# Designing an antibody against a carrier domain-containing protein

Our target is a carrier domain-containing protein from the Terrabacteria group, or possibly one domain of it: MQRKQEIQEIVKNYIGTRISLDDLDEEINIFEEGLVNSLFAIELMTFLEKAFAIKVGMDDLDMSYYRSIHAIADFVMRKEAEGVV

Our starting antibody Fv has a heavy chain (HC) and a light chain (LC), each numbered sequentially: VH: EVQLVESGGGLVQPGGSLRLSCAASGFTFTDAIMNWVRQAPGKGLEWVGEIFILFGSVTTHYAESVKGRFTISRDDSKNSLYLQMNSLKTEDTAVYYCARIGGYNVEYLEFYNYFDPWGQGTTVTVSS VL: DIVMTQTPLSLSVTPGQPASISCKSSQSLVTDLGRTYLNWVLQKPGQSPQRLIYEVSNRDSGVPDRFSGSGSGTDFTLKISRVEAEDVGVYYCMQLFGLYTFGQGTKLEIK

Every structure and every change in binding that we discuss is computed, not measured.

## Trial 1: HC Ile33Tyr, LC Leu96Ser, LC Phe97Ser

We begin with three hydrophobic residues. HC Ile33 rests on target Ser38, while LC Leu96 and LC Phe97 touch target Leu39 and Arg18, respectively, and both hydrogen-bond to target Asn37 through their backbones.

Predicted affinity decreases sharply, so the starting design remains the parent, our best design so far. The variant cannot be placed reliably on the target. Tyrosine may crowd the site, or the serines may leave gaps.

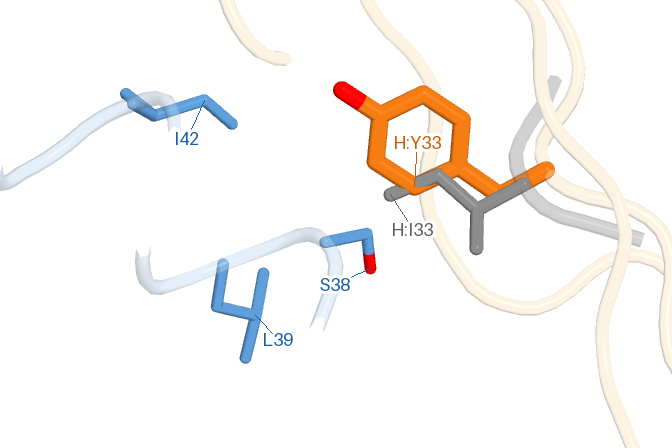
HC Ile33Tyr is overlaid on the parent's pose near target Ser38, Leu39 and Ile42, with the old side chain gray, the new one orange and target residues blue. The close-ups each come from a single predicted structure, whose polar contacts are dashed; the text follows the consensus of the predictions, so the two can differ.

## Trial 2: HC Leu109Phe, LC Tyr37Trp, LC Phe97Tyr

Next, three side chains grow. HC Leu109 touches target Met45, LC Tyr37 meets target Leu39 and hydrogen-bonds to Glu43, and LC Phe97 lies against target Arg18.

Predicted affinity is essentially unchanged, and we keep the parent. HC Phe109 reaches target Val56 and Leu61, LC Trp37 preserves the old contacts, and LC Tyr97 hydrogen-bonds to the backbone of target Thr17. Extra contacts, it seems, need not bring a net benefit.

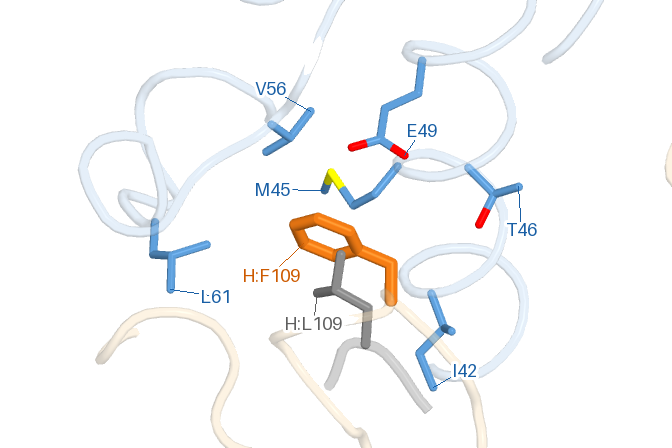
HC Leu109Phe is shown with target Met45, Thr46, Val56 and Leu61.

## Trial 3: LC Thr31His, LC Phe97Asp, LC Leu99Met

LC Thr31 hydrogen-bonds to target Glu43, and LC Leu99 only grazes target Gly34 and Asn37. What if we change both while replacing LC Phe97 with an acid beside target Arg18?

Again predicted affinity holds about level, and the parent stays. LC Asp97 forms a salt bridge with target Arg18, LC His31 switches its hydrogen bond to that arginine, and LC Met99 makes little contact. Meanwhile LC Asp32 loses target Tyr14, so gains and losses may cancel.

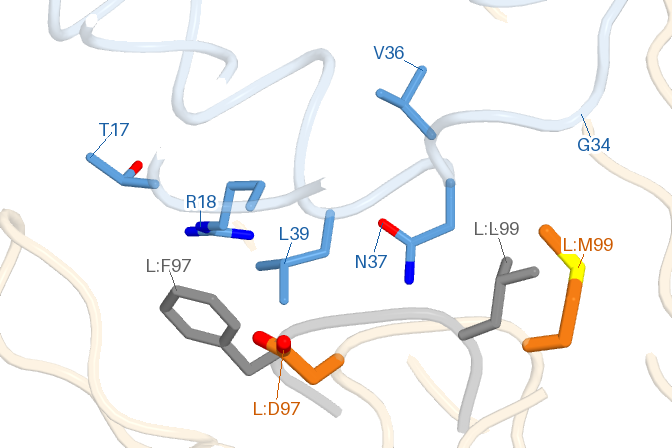
LC Phe97Asp and LC Leu99Met appear beside target Arg18, Gly34, Val36 and Asn37.

## Trial 4: HC Ser57Gly, LC Leu33Phe, LC Leu99Phe

HC Ser57 touches target Met63. LC Leu33 sits on target Glu43 and Thr46, in a helix, while LC Leu99 skims the target loop carrying Gly34 and Asn37.

Predicted affinity increases, and all three mutations enter the new parent. LC Phe33 adds target Phe47, and LC Phe99 settles against target Gly34, Val36 and Asn37. HC Gly57 makes no lasting contact, and HC His61 loses some contact with that loop. The rings plausibly fill space that leucine cannot, although we can't separate the three effects.

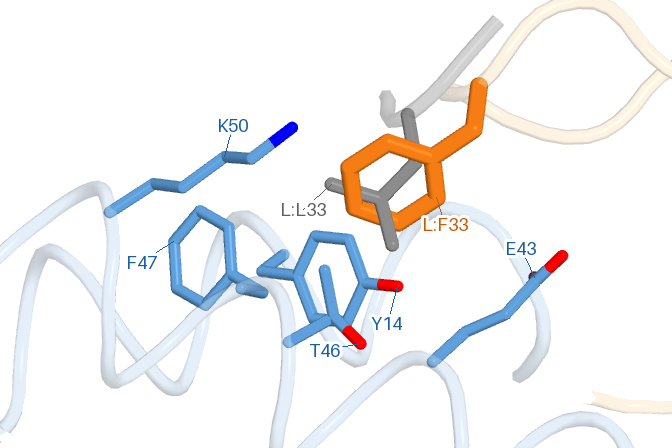
LC Leu33Phe is shown with target Glu43, Thr46 and Phe47.

## Trial 5: LC Thr31Arg, LC Phe33Met, LC Leu96Asn

LC Thr31 hydrogen-bonds to target Glu43, LC Phe33 covers target Glu43, Thr46 and Phe47, and LC Leu96 now only brushes target Asn37 and Leu39.

Here predicted affinity decreases. LC Arg31 gains a salt bridge to target Glu43 but brings its positive charge close to target Arg18. LC Met33 loses steady contact, and LC Asn96 stays marginal. Repulsion and lost aromatic packing probably outweigh the salt bridge.

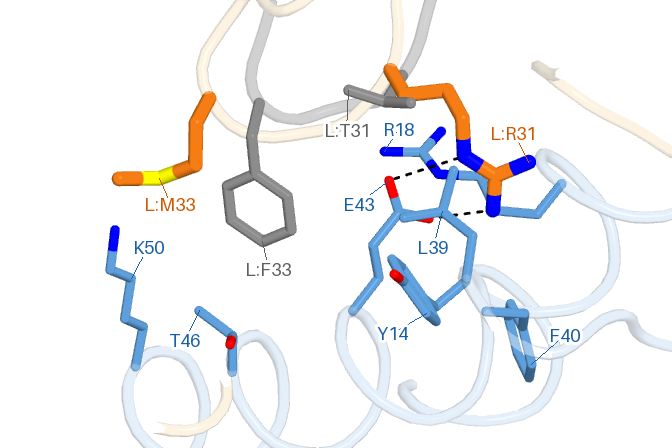
LC Thr31Arg and LC Phe33Met appear near target Arg18, Leu39, Glu43 and Thr46.

## Trial 6: HC Phe52Gln, HC Leu54Trp, HC Phe55Ile

Let's turn to CDR-H2. HC Phe52 touches target Ser38, and HC Leu54 grazes target Ala41 and Met63. HC Phe55 nestles among target Met45, Leu61, Asp62, Met63 and Tyr66.

The result is a decrease in predicted affinity. HC Gln52 keeps its contact, and HC Trp54 packs more closely. HC Ile55 gains a backbone hydrogen bond to target Leu61, but loses target Met45, Met63 and Tyr66. This largely hydrophobic pocket seems better filled by phenylalanine.

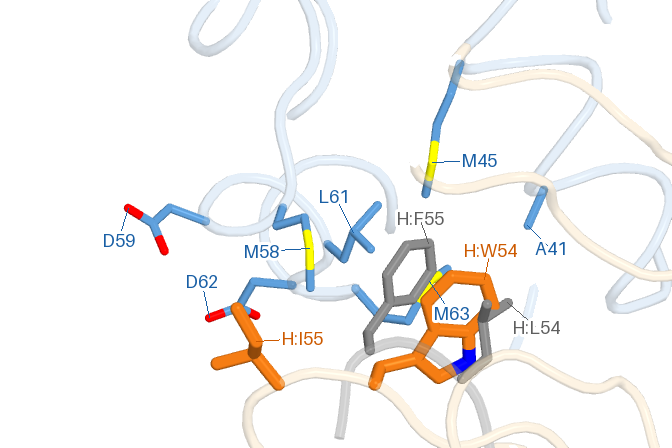
HC Phe55Ile and HC Leu54Trp are shown among target Ala41, Met45, Leu61 and Met63.

## Trial 7: HC Phe52Leu, LC Tyr37Asn, LC Phe97Gln

Now we replace three rings: HC Phe52 on target Ser38, LC Tyr37 on target Leu39, and LC Phe97 on target Arg18.

Predicted affinity decreases, and the pose shifts. Neither HC Leu52 nor LC Asn37 holds a steady contact. LC Gln97 hydrogen-bonds to target Asn37 through its backbone but leaves the arginine. The smaller side chains may no longer brace the antibody in position.

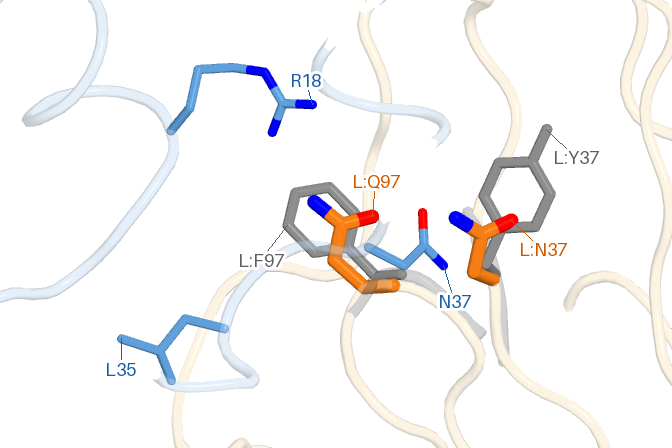
LC Phe97Gln and LC Tyr37Asn appear with target Arg18, Leu35 and Asn37, with the parent overlaid on the new pose.

## Trial 8: HC Leu109Met, LC Asp32Gly, LC Phe99Val

In this parent, HC Leu109 touches target Met45 and Glu49, LC Asp32 meets target Tyr14, and LC Phe99 covers target Gly34, Val36 and Asn37.

We get a decrease in predicted affinity. HC Met109 trades target Glu49 for Val56, and its backbone hydrogen-bonds to target Thr46. LC Gly32 loses the tyrosine, and LC Val99 scarcely reaches the loop. Lost light-chain packing is a likely cause.

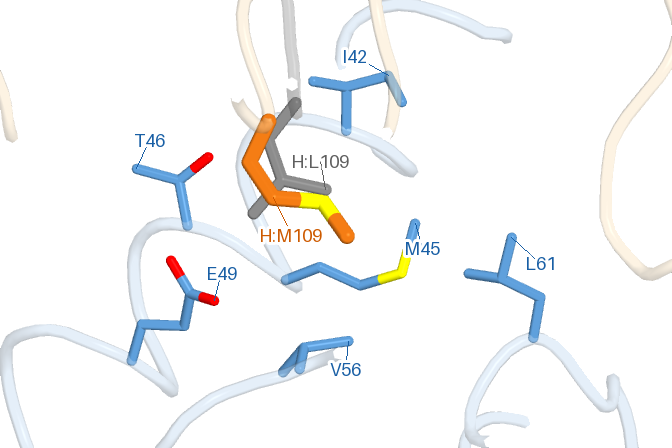
HC Leu109Met is shown with target Met45, Thr46, Glu49 and Val56.

## Trial 9: HC Leu54Ile, HC Phe55Tyr, LC Phe99Ile

HC Leu54 lightly touches target Ala41 and Met63, HC Phe55 occupies the pocket between target Met45 and Tyr66, and LC Phe99 lies along the target's Gly34 loop.

Predicted affinity decreases. HC Ile54 rests on target Met63, and HC Tyr55 makes a backbone hydrogen bond there, but packs against target Leu61 alone. LC Ile99 hardly meets the loop. Perhaps the pocket resists burying a hydroxyl, and isoleucine lacks the reach of LC Phe99.

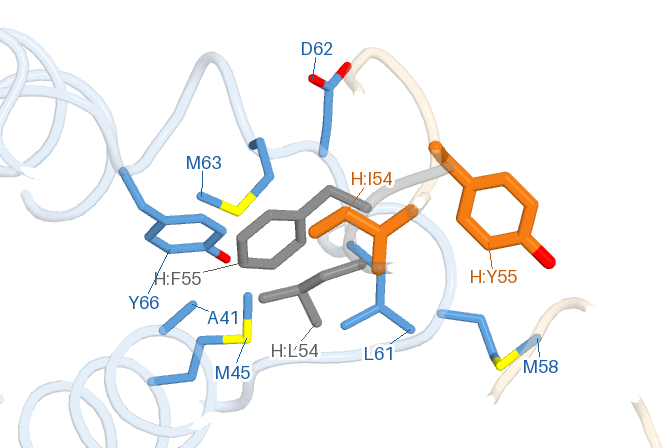
HC Phe55Tyr and HC Leu54Ile appear among target Met45, Leu61, Met63 and Tyr66.

## Trial 10: HC Gly56Thr, HC Glu110Thr, LC Asp32Tyr

Here a glycine and two acids change. HC Gly56 has no stable contact, HC Glu110 brushes target Ile42, and LC Asp32 touches target Tyr14.

Predicted affinity increases substantially, and this variant becomes the parent. HC Thr56 forms backbone-to-backbone hydrogen bonds with target Leu61 and Met63, LC Tyr32 spans target Tyr14 and Phe47, and HC Thr110 remains peripheral. Threonine may steady a flexible loop while tyrosine joins an aromatic patch. Shedding two negative charges could also suit this acidic target, but no single mutation can claim the gain.

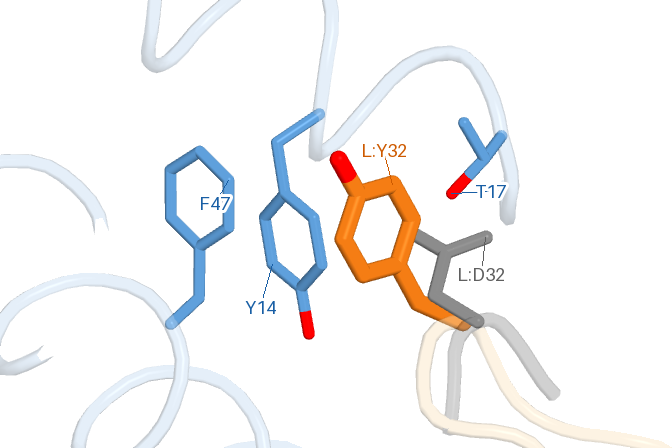
LC Asp32Tyr is shown with target Tyr14, Thr17 and Phe47.

## Trial 11: LC Tyr32Met, LC Gly98Thr, LC Tyr100Val

LC Tyr32 lies on that aromatic patch, the LC Gly98 backbone hydrogen-bonds to target Asn37, and LC Tyr100 grazes target Asn37 and Leu39.

The decrease in predicted affinity is large. LC Met32 keeps both aromatic partners, but LC Thr98 loses the hydrogen bond, LC Val100 has no steady contact, and LC Leu96 comes off target Leu39. We might infer that CDR-L3 needs glycine's flexibility to fit here.

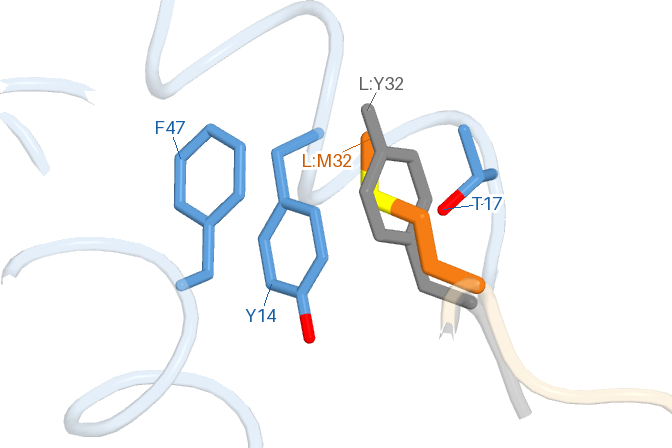
LC Tyr32Met appears beside target Tyr14, Thr17 and Phe47.

## Trial 12: HC Glu50Asp, LC Thr31Arg, LC Phe33Met

HC Glu50 hydrogen-bonds to both the backbone and side chain of target Ser38. LC Thr31 touches target Glu43, and LC Phe33 now covers target Thr46, Phe47 and Lys50.

Predicted affinity decreases steeply, and no trustworthy pose emerges. Aspartate keeps the charge but may be too short to reach the serine. Remember, though, that both light-chain mutations also accompany the decrease in trial 5.

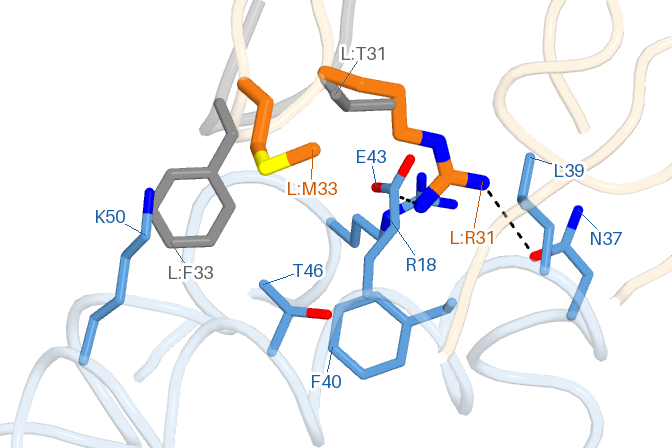
LC Thr31Arg and LC Phe33Met are shown near target Arg18, Glu43, Thr46 and Lys50.

## Trial 13: HC Leu54Met, LC Phe33Tyr, LC Tyr100Leu

HC Leu54 now rests on target Leu61. LC Phe33 lies across target Thr46, Phe47 and Lys50, and LC Tyr100 skims target Asn37 and Leu39.

This combination decreases predicted affinity. HC Met54 makes only glancing contact, LC Tyr33 loses target Thr46, and LC Leu100 disengages. HC Ile101 also loses target Leu39. Several small packing losses may be adding up.

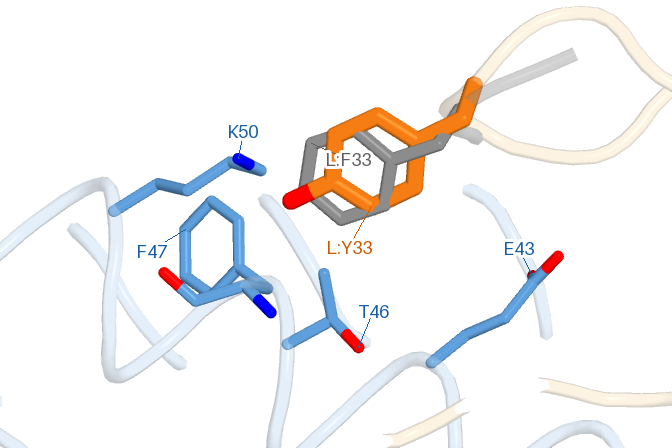
LC Phe33Tyr appears with target Thr46, Phe47 and Lys50.

## Trial 14: HC Leu109Ile, HC Tyr114Thr, LC Gly98Arg

In CDR-H3, HC Leu109 touches target Met45, Thr46 and Glu49, and HC Tyr114 meets target Leu39. LC Gly98 supplies its backbone hydrogen bond to target Asn37.

We find a large decrease in predicted affinity. HC Ile109 sits on target Ile42 and Met45, HC Thr114 loses its contact, and LC Arg98 loses the hydrogen bond. That echoes trial 11, again suggesting a need for glycine, although poorer CDR-H3 packing could matter too.

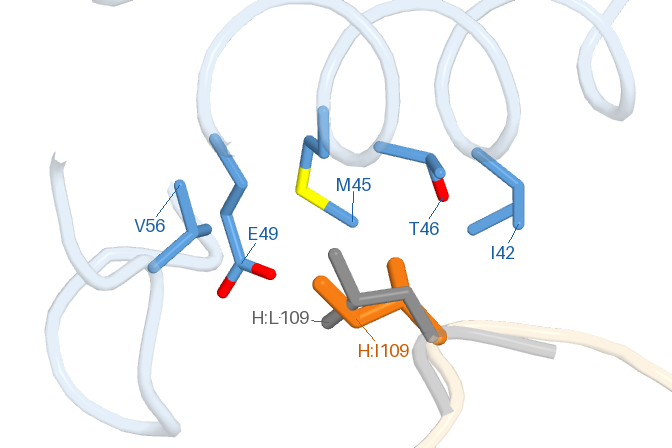
HC Leu109Ile is shown with target Ile42, Met45, Thr46 and Glu49.

## Trial 15: HC Leu54Asp, HC Tyr114Lys, LC Phe97Glu

What about three new charges? They replace HC Leu54 on target Leu61, HC Tyr114 on target Leu39, and LC Phe97 on target Arg18.

Predicted affinity decreases greatly, leaving no dependable pose to inspect. Glutamate could pair with the arginine, as aspartate does in trial 3. The other two charges are likelier culprits, since burying a charge against leucine is costly.

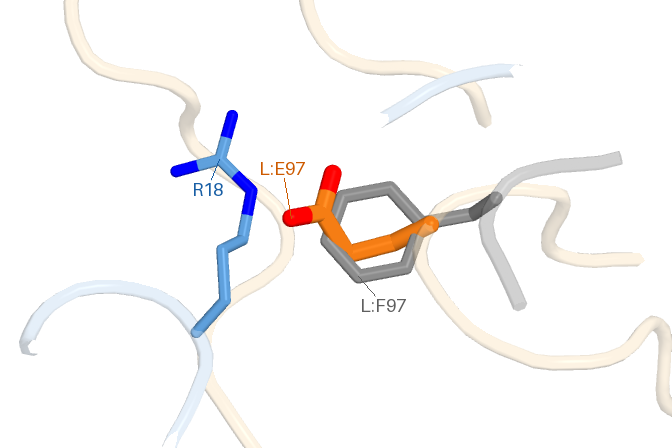
LC Phe97Glu appears beside target Arg18.

## Trial 16: HC Tyr108Gln, HC Leu109Ile, LC Tyr32Ile

HC Tyr108 brushes target Thr46, HC Leu109 lies on target Met45, Thr46 and Glu49, and LC Tyr32 spans target Tyr14 and Phe47.

Against the parent, predicted affinity decreases. HC Gln108 loses contact, HC Ile109 touches target Met45 and Val56, and LC Ile32 keeps its partners and adds target Thr17. Those contacts explain little, but the unchanged HC Phe55 loses target Ala41, Met45 and Tyr66, so the cost may be indirect.

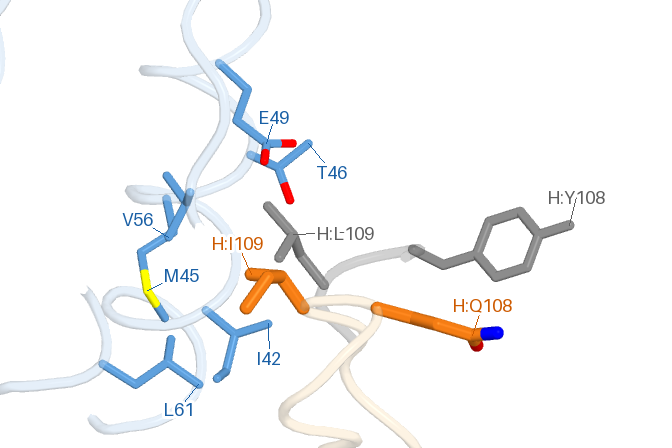
HC Leu109Ile and HC Tyr108Gln are shown near target Met45, Thr46, Glu49 and Val56.

## What this target wants from a binder

Our best design comes from trial 10, with predicted affinity far above the start. It carries HC Gly56Thr, HC Ser57Gly, HC Glu110Thr, LC Asp32Tyr, LC Leu33Phe and LC Leu99Phe.

Here is its sequence: VH: EVQLVESGGGLVQPGGSLRLSCAASGFTFTDAIMNWVRQAPGKGLEWVGEIFILFTGVTTHYAESVKGRFTISRDDSKNSLYLQMNSLKTEDTAVYYCARIGGYNVEYLTFYNYFDPWGQGTTVTVSS VL: DIVMTQTPLSLSVTPGQPASISCKSSQSLVTYFGRTYLNWVLQKPGQSPQRLIYEVSNRDSGVPDRFSGSGSGTDFTLKISRVEAEDVGVYYCMQLFGFYTFGQGTKLEIK

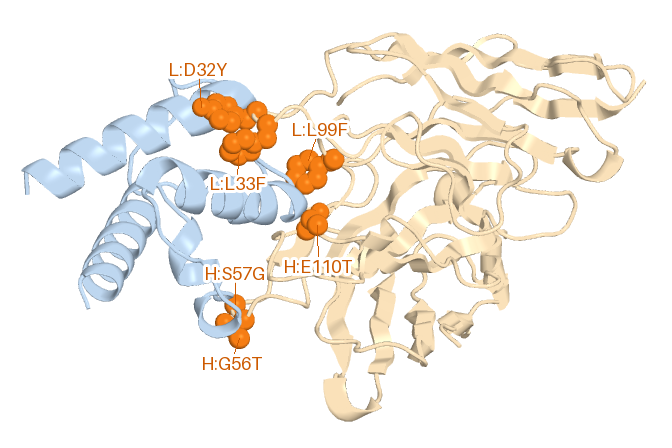
The final complex shows the target in pale blue and the binder in pale orange, with side chains that differ from the start as orange spheres.

The modelled interface is moderately confident, and the mutations come in groups, so our lessons are inferences.

The predictions favor phenylalanine at HC 55, in the pocket lined by target Met45, Leu61, Met63 and Tyr66, with HC Thr56 pairing backbones alongside and HC Leu109 on target Met45. They also favor light-chain rings: LC Tyr32 and LC Phe33 around target Phe47, and LC Phe99 on the target's Gly34 loop.

Around target Asn37, Ser38 and Leu39, they favor keeping the hydrogen bonds of LC Gly98 and HC Glu50, surrounded by hydrophobic packing from HC Ile33, HC Phe52, HC Tyr114 and LC Leu96.

Finally, they argue against shrinking those rings, shortening HC Glu50, adding hydroxyls at HC 55 or LC 33, giving LC 98 a side chain, or placing charges against the target's leucines.